The target is a GNAT family N-acetyltransferase from Eubacteriales.

Target sequence: MPIKLIRLDKSYIERVSNLLSDSFMDNPLIIYFLPDKEVRKKVLPKIYRSVADITMTIGNVYATSENLEGVIGVIDNNKRAINLNMIGAIIKALFINLPSLKDISLIDIIKKSKAISMNNYPNDVGRCFYIEMVAVDKRYRGQKYMSKLVREVLKEAKENNIKCILQTETKENFMRYEHLGFKLYNKIESIPDKLHHYVLIYNPGEDTID

Starting binder sequence: MEISFSSLMDFLSDLAQFFYKLYLYLAAKDEKSSDDDDDKKEKKKLAKKAKKFFQVSALLYFIFKLAFQ

The predicted pose of the binder on its target:
Amino acid sequence: MPIKLIRLDKSYIERVSNLLSDSFMDNPLIIYFLPDKEVRKKVLPKIYRSVADITMTIGNVYATSENLEGVIGVIDNNKRAINLNMIGAIIKALFINLPSLKDISLIDIIKKSKAISMNNYPNDVGRCFYIEMVAVDKRYRGQKYMSKLVREVLKEAKENNIKCILQTETKENFMRYEHLGFKLYNKIESIPDKLHHYVLIYNPGEDTID
Amino acid sequence: MEISFSSLMDFLSDLAQFFYKLYLYLAAKDEKSSDDDDDKKEKKKLAKKAKKFFQVSALLYFIFKLAFQ
């Protein structure tokens, strides 16, 4: 049976932000930037509220149902433009997160970002979908919700002959995306913390899975 | 005008680093005997502005970094 995703409007921002904050709380990259868990608990909900708002503004956030078992953020690079809605999302992001400056060191974050690879996406890929986030509520893990999210996006990409690009930081997710039809474009290892960074591309013209 | 997210991230990082270095330069204590109170007051105002531009650009950089990974 085909699984349809629902497109979330901004009334879902609070629920999406909580799901994203919980899902990424112990992500290796997030820990690298914000090693103190009490700081992460305090600041991540505000950061991911801004991430959700921005993604819904320049792209779409889809869910497996109104219960938000899983969500996927998708940006079509053919439809990106700076507009008043994007400016509004940026202004809101600044106001929401400015109080967190007492808890985080922005200069340390910039330095940490420079210590790992900065250029992660391929150049000149043409029309593509960027899969910016995939998160599954921990209560629903192991029920193939991640595969459901990704397969629906790849179905649309294949039907329209559009490439998909994503990044992940774990070998486990890299292997999951390979099983779904992605191929490794680039792998980067950051020595200080042994962070892995995988850039993956789905090419619909090379998809032999029926 | 369309801007790649990679170019935007590089721009924000460069902007944040520029204003941080400018802030450090303007905030540096300098024992020049020729400096007057008006020059020190104006340098302090500029340092505060540079710090604000750093904070805005660096905060946006961090939010976008987490949004696009």
């Amino acid at each position: 049976m085909p699984i349809k995703l629902i497109r979330l409007d901004k009334s879902y921002i609070e629920r999406v932000s909580n799901l994203l904050s919980d899902s990424f709380m112990d992500n290796p990259l997030i820990i690298y930037f914000l090693p103190d868990k009490e700081v992460r608990k305090k600041v991540l909900p505000k950061i991911y509220r801004s991430v959700a708002d921005i993604t819904m503004t320049i792209g779409n956030v889809y869910a497996t149902s109104e219960n938000l078992e899983g969500v996927i953020g998708v940006i079509d690079n053919n439809k990106r433009a700076i507009n008043l809605n994007m400016i509004g999302a940026i202004i809101k992001a600044l106001f929401i997160n400015l109080p967190s400056l007492k808890d985080i060191s922005l200069i340390d974050i910039i330095k940490k970002s420079k210590a790992i690879s900065m250029n992660n996406y391929p150049n000149d890929v043409g029309r593509c979908f960027y899969i910016e986030m995939v998160a599954v509520d921990k209560r629903y893990r192991g029920q193939k919700y991640m595969s459901k999210l990704v397969r629906e996006v790849l179905k649309e990409a294949k039907e329209n002959n559009i490439k998909c690009i994503l990044q992940t930081e774990t070998k486990e997710n890299f292997m999951r995306y390979e099983h779904l039809g992605f191929k490794l474009y680039n792998k980067i290892e950051s020595i200080p913390d042994k962070l892995h960074h995988y850039v993956l591309i789905y090419n619909p013209g090379e998809d032999t899975i029926d | 005008m369309e801007i790649s997210f990679s170019s935007l991230m590089d721009f924000l990082s460069d902007l944040a680093q520029f204003f941080y270095k400018l802030y450090l330069y303007l905030a540096a204590k300098d024992e020049k005997s020729s400096d007057d109170d008006d020059d020190k007051k104006e340098k302090k105002k500029l340092a505060k502005k540079a710090k604000k531009f750093f904070q805005v650009s660096a905060l946006l950089y961090f939010i976008f970094k987490l949004a696009f990974q």

All structures and binding effects here are computed predictions rather than measurements.

Q: The first trial makes F5E+Y20H+L60F+Q69E in the starting binder, the initial incumbent. F5 packs against target I58, I75 and R80, while Y20, L60 and Q69 meet target I107, I90 and L29, respectively. Does the variant hold on any differently?

A: Yes, its predicted hold is far weaker, with no reliable pose. Putting charges beside nonpolar side chains may be costly, but no single change can be blamed.

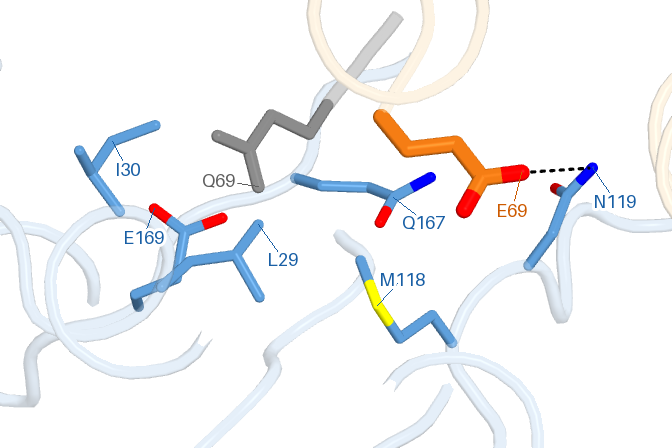
Q69E near target L29, M118 and E169, with the old side chain gray, the new one orange and target residues blue. Dashes in these pictures mark polar contacts in a single prediction; some don't hold up in repeat predictions, and the text doesn't count them.

Q: In F5M+I63R, binder F5 is replaced again, along with I63, which lies against target A93 and N97. Does this retain, exceed or fall short of the incumbent's binding?

A: It falls far short in the prediction, and its placement is uncertain. Methionine keeps position 5 nonpolar, so the likelier problem is a long, charged arginine in a largely hydrophobic site.

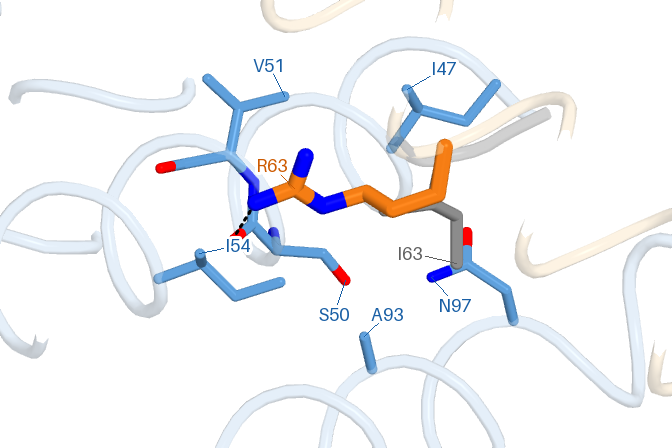
I63R amid target I47, V51, A93 and N97.

Q: What is the binding outcome of E2D+F64W+K65D+Q69V? Binder E2 grazes target R80, F64 packs against target I54, M86 and I90, K65 meets target F33, and Q69 meets target L29.

A: A large predicted reduction, with no dependable complex. Tryptophan may crowd its site, and aspartate lacks the long hydrocarbon stem that lysine can lay against an aromatic ring.

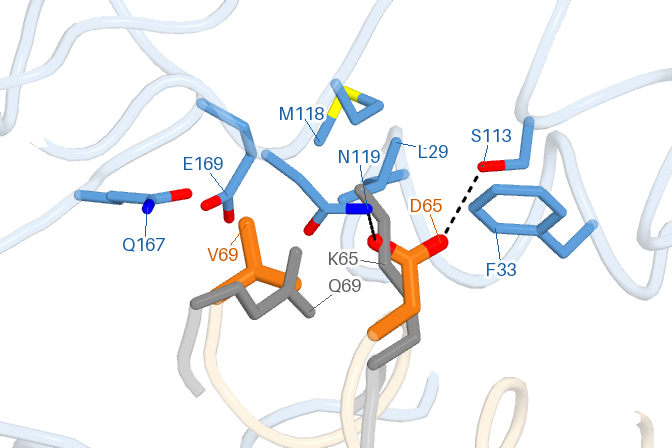
Q69V and K65D near target L29, F33 and M118.

Q: Is binding impaired by E2R+Y61I? Binder E2 brushes target R80, while Y61 packs against target I110 and S113 and hydrogen-bonds to that serine.

A: Yes, predicted binding is severely impaired, and no convincing pose emerges. Isoleucine lacks tyrosine's reach, and the new arginine could be repelled by target R80.

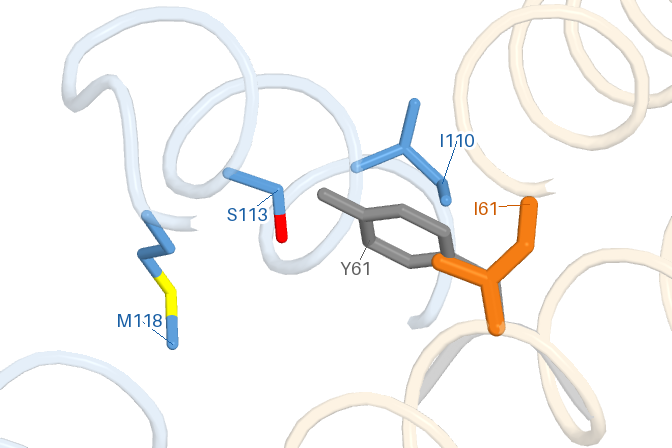
Y61I beside target I110, S113 and M118.

Q: Is Q17L+A58V+L60I+F68Y favourable or unfavourable? Binder Q17 touches target I110 and hydrogen-bonds to target K114. A58 meets target L106 and I110, L60 meets target I90, and F68 packs against target I58, I75 and E132.

A: Unfavourable, as modelled. The first three positions keep their packing, and binder S13 and D14 take over polar bonding to target K114. Y68, however, only skims target Y121, E132 and Q167. Its hydroxyl may suit the isoleucine patch poorly.

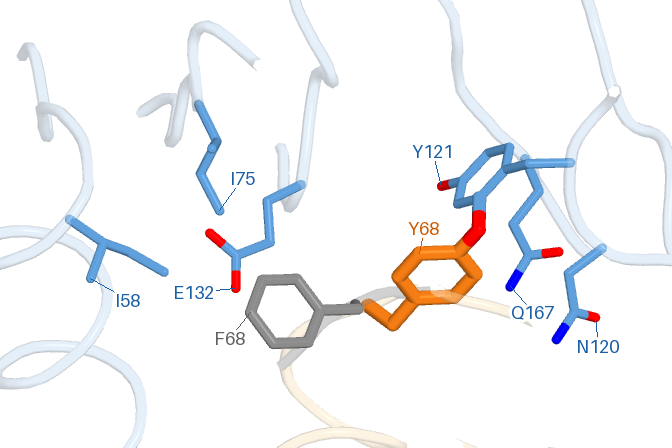
F68Y among target I58, I75, Y121, E132 and Q167.

Q: Is Q55M+L66I neutral for binding? Binder Q55 rests on target L101, and L66 on target I30.

A: Yes, it is predicted to be about neutral. M55 keeps the same neighbour, and I66 adds target I47 and Y48, while binder Q17 loses its hydrogen bond to target K114. Gains and losses may cancel. Neither change is kept.

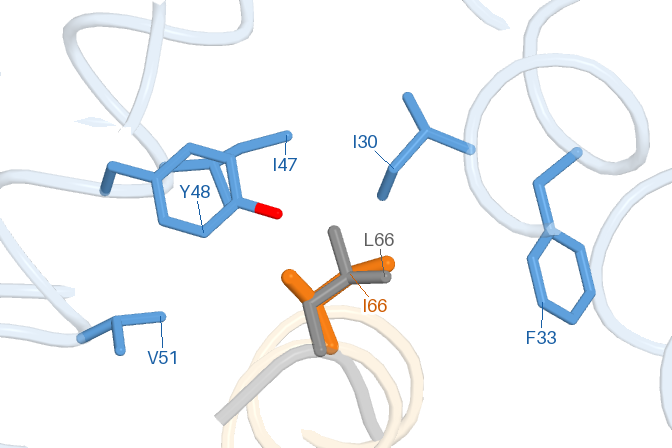
L66I surrounded by target I30, I47 and Y48.

Q: With Y20F+F62W, does the binder hold on any differently? Its Y20 touches target I107, and its F62 sits among target F33, L34, I47 and I109.

A: Yes, its modelled hold weakens. F20 still meets target I107, while W62 trades target F33 for I104. The larger ring may fit this hydrophobic pocket awkwardly, though the lost hydroxyl at position 20 could also matter.

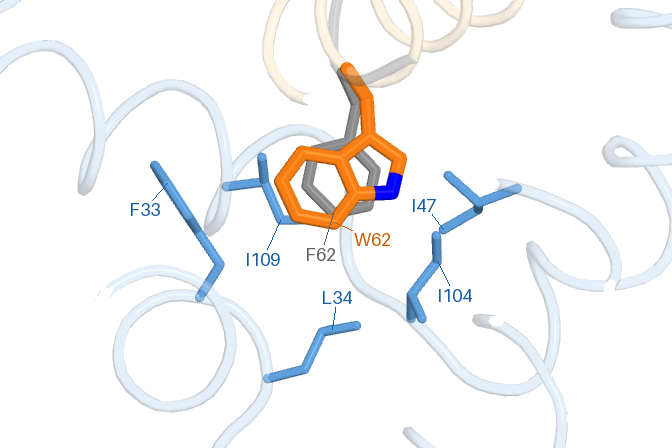
F62W among target F33, L34, I47, I104 and I109.

Q: Does L59P+F64I retain, exceed or fall short of the incumbent's binding? Binder L59 contacts target L94, N97, L98 and L106, and F64 contacts target I54, M86 and I90.

A: Predicted binding falls well short, with no trustworthy pose. Proline lacks the backbone NH that a helix needs, so it probably distorts the binder's second helix, which carries most of the interface.

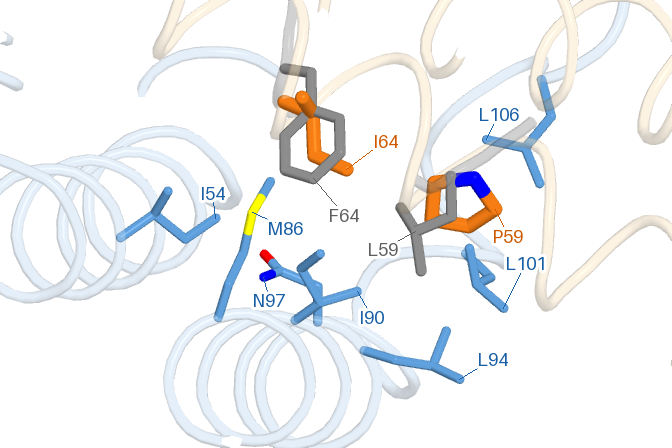
L59P and F64I with target I54, M86, I90, L94, N97 and L106.

Q: What is the outcome of Y20I+Y61L? Binder Y20 lies on target I107, and Y61 on target I110 and S113, with a hydrogen bond to the latter.

A: A reduction in predicted binding. I20 keeps its partner, but L61 loses target S113 and hardly reaches target I110. Together with the Y61I trial, this suggests that shorter aliphatic side chains leave the site underfilled.

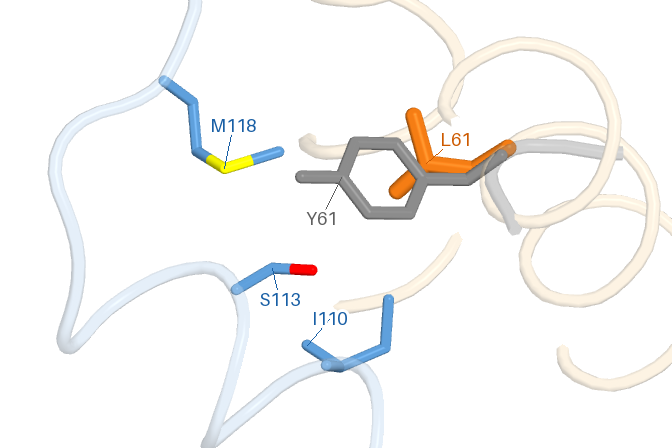
Y61L near target I110, S113 and M118.

Q: Is binding impaired by L66I+Q69N? Binder L66 touches target I30, and the terminal Q69 touches target L29.

A: Not at all; predicted binding is enhanced, and this becomes the incumbent. I66 again adds target I47 and Y48, N69 stays on target L29, and binder Q17 again loses its hydrogen bond. Branched isoleucine may fill the site better, but it gave no net gain alongside Q55M, so its partner change seems to matter.

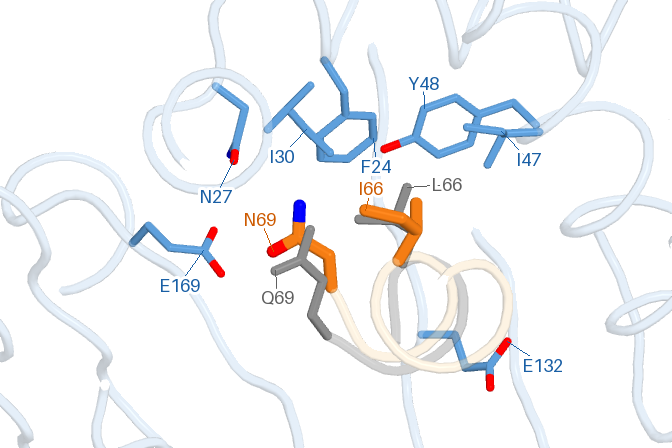
Q69N and L66I near target I30, I47, Y48 and E169.

Q: Is V56I+F64L favourable or unfavourable? Binder V56 packs against target L94, and F64 against target I54, M86 and I90.

A: Neither; it looks neutral in the prediction, and the incumbent stays. I56 only grazes target L94, and L64 only grazes target I54. The contacts do not explain why thinner packing costs so little.

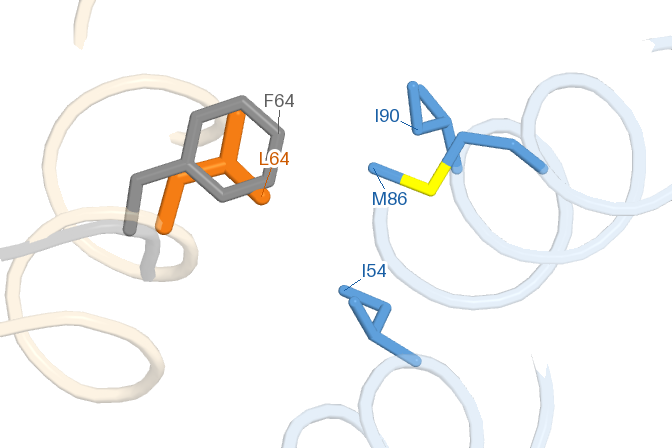
F64L facing target I54, M86 and I90.

Q: Is S6Y+L60A+I63H+A67T a neutral set of changes? Binder S6 has no consistent partner, while L60 meets target I90, I63 target A93 and N97, and A67 target V51.

A: No, it is predicted to be highly detrimental, leaving the pose unresolved. Shortening leucine and adding two polar side chains plausibly spoils the helix's hydrophobic face.

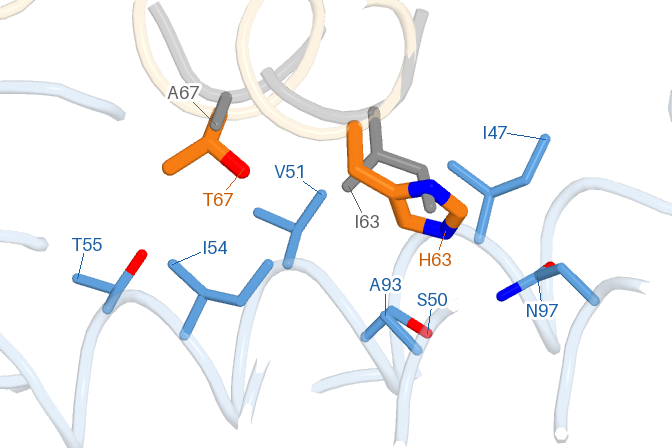
I63H and A67T near target V51, I54, A93 and N97.

Q: Does I3M+F5P+S6E+K52F alter the binder's hold? In the incumbent, I3 and F5 just brush target R80, while S6 and K52 make no lasting target contact.

A: Yes, it is predicted to hold on better and becomes the incumbent. M3 packs against target I82, and their backbones hydrogen-bond. P5 rests on target R80, E6 forms a salt bridge with that arginine, and F52 finds no steady partner. Binder L8 and F64 also reach target I82. Together the changes seem to anchor this target loop, with proline probably tolerated because it sits at the start of a helix.

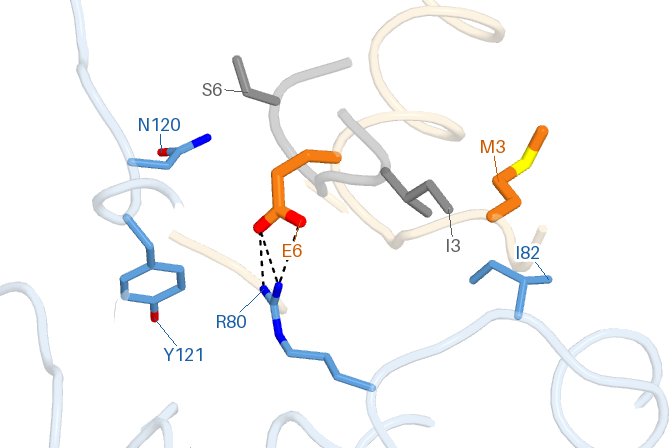
S6E and I3M beside target R80 and I82.

Q: Does K65R+I66Y retain, exceed or fall short of the incumbent's binding? Binder K65 touches target F33 and M118, and I66 is enclosed by target I30, I47, Y48 and V51.

A: It is computed to fall far short, without a credible pose. Arginine preserves the charge, so tyrosine overfilling an enclosed site is the likelier cause.

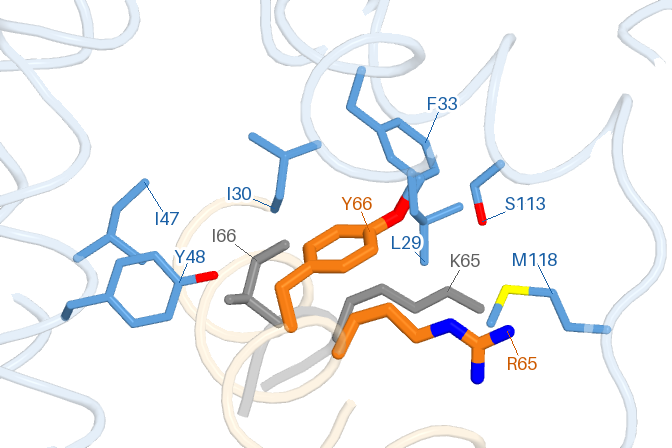
I66Y and K65R among target I30, F33, I47, Y48 and M118.

Q: What is the outcome of S13R+F62L? Binder S13 has no steady contact, and F62 packs against target F33, L34, I47 and I109.

A: A predicted improvement, and both changes carry forward. R13 lies against target S113 and M118 and hydrogen-bonds to the serine's backbone. L62 meets target F33, I104 and I109. Binder Y61 shifts onto target F33 and I109, giving up target I110 and its hydrogen bond. Arginine's reach, leucine's smaller bulk, or both may account for the gain.

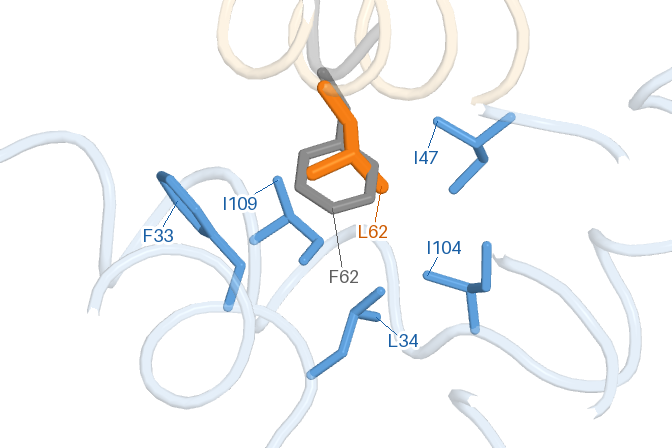
F62L among target F33, L34, I47, I104 and I109.

Q: Is binding impaired by Q17N+Q55D? Binder Q17 packs against target I110, and Q55 against target L101 and L106.

A: No, predicted binding is preserved, and the incumbent stands. N17 skims target I110 and K114, D55 keeps both leucine contacts, and binder R13 gains a hydrogen bond to the backbone of target I116. Position 55 has now tolerated methionine and aspartate, suggesting that it is partly exposed.

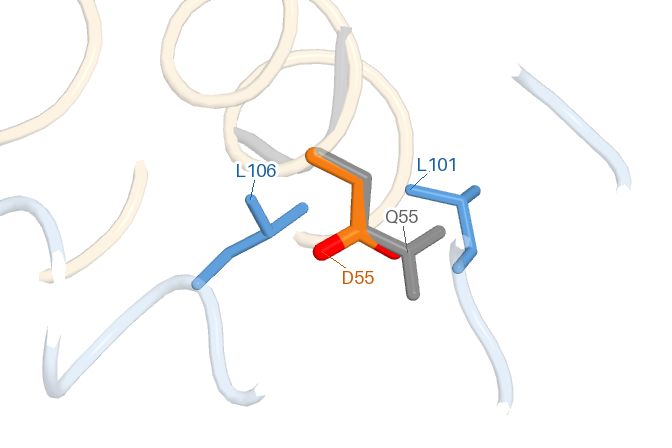
Q55D next to target L101 and L106.

The best design overall carries I3M+F5P+S6E+S13R+K52F+F62L+L66I+Q69N. It is predicted to bind far better than the start, with a confidently modelled interface.

Final binder sequence: MEMSPESLMDFLRDLAQFFYKLYLYLAAKDEKSSDDDDDKKEKKKLAKKAKFFFQVSALLYLIFKIAFN

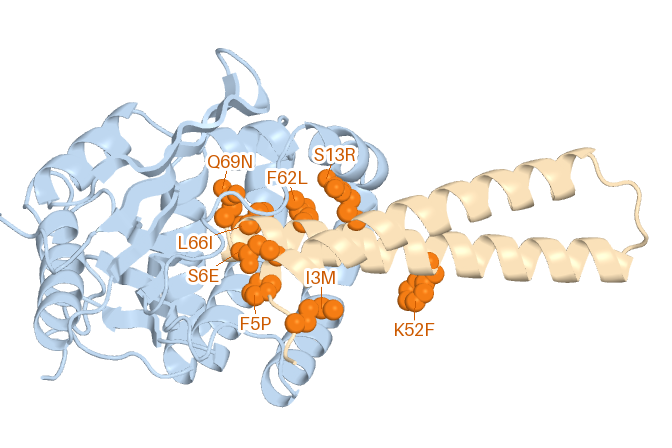
The whole final complex, with the target pale blue, the binder pale orange and side chains that differ from the start as orange spheres.

For this target, the predictions favour a helix with a hydrophobic face of well-matched side chains. Binder L59, L60, I63 and F64 cover the target's I82 to L101 region, although leucine is tolerated at 64. Medium aliphatic residues suit binder 62, beside target F33, I104 and I109, and 66, beside target I30, I47 and Y48. Tyrosine is favoured at binder 61, alanine at 67 against target V51, and phenylalanine at 68 against target I54 and I58.

Around this core, the predictions favour polar anchors: binder E6 with target R80, the M3 backbone with target I82, and R13 with the backbone of target S113. In the final model, binder K65 also hydrogen-bonds to the backbone of target S117, and N69 to target E169.

Changes were always tested in combination, so individual preferences remain inferences. The predictions argue against proline in mid-helix, charged or polar residues at binder 63, shorter aliphatic residues at 61, and larger rings at 62, 64 or 66.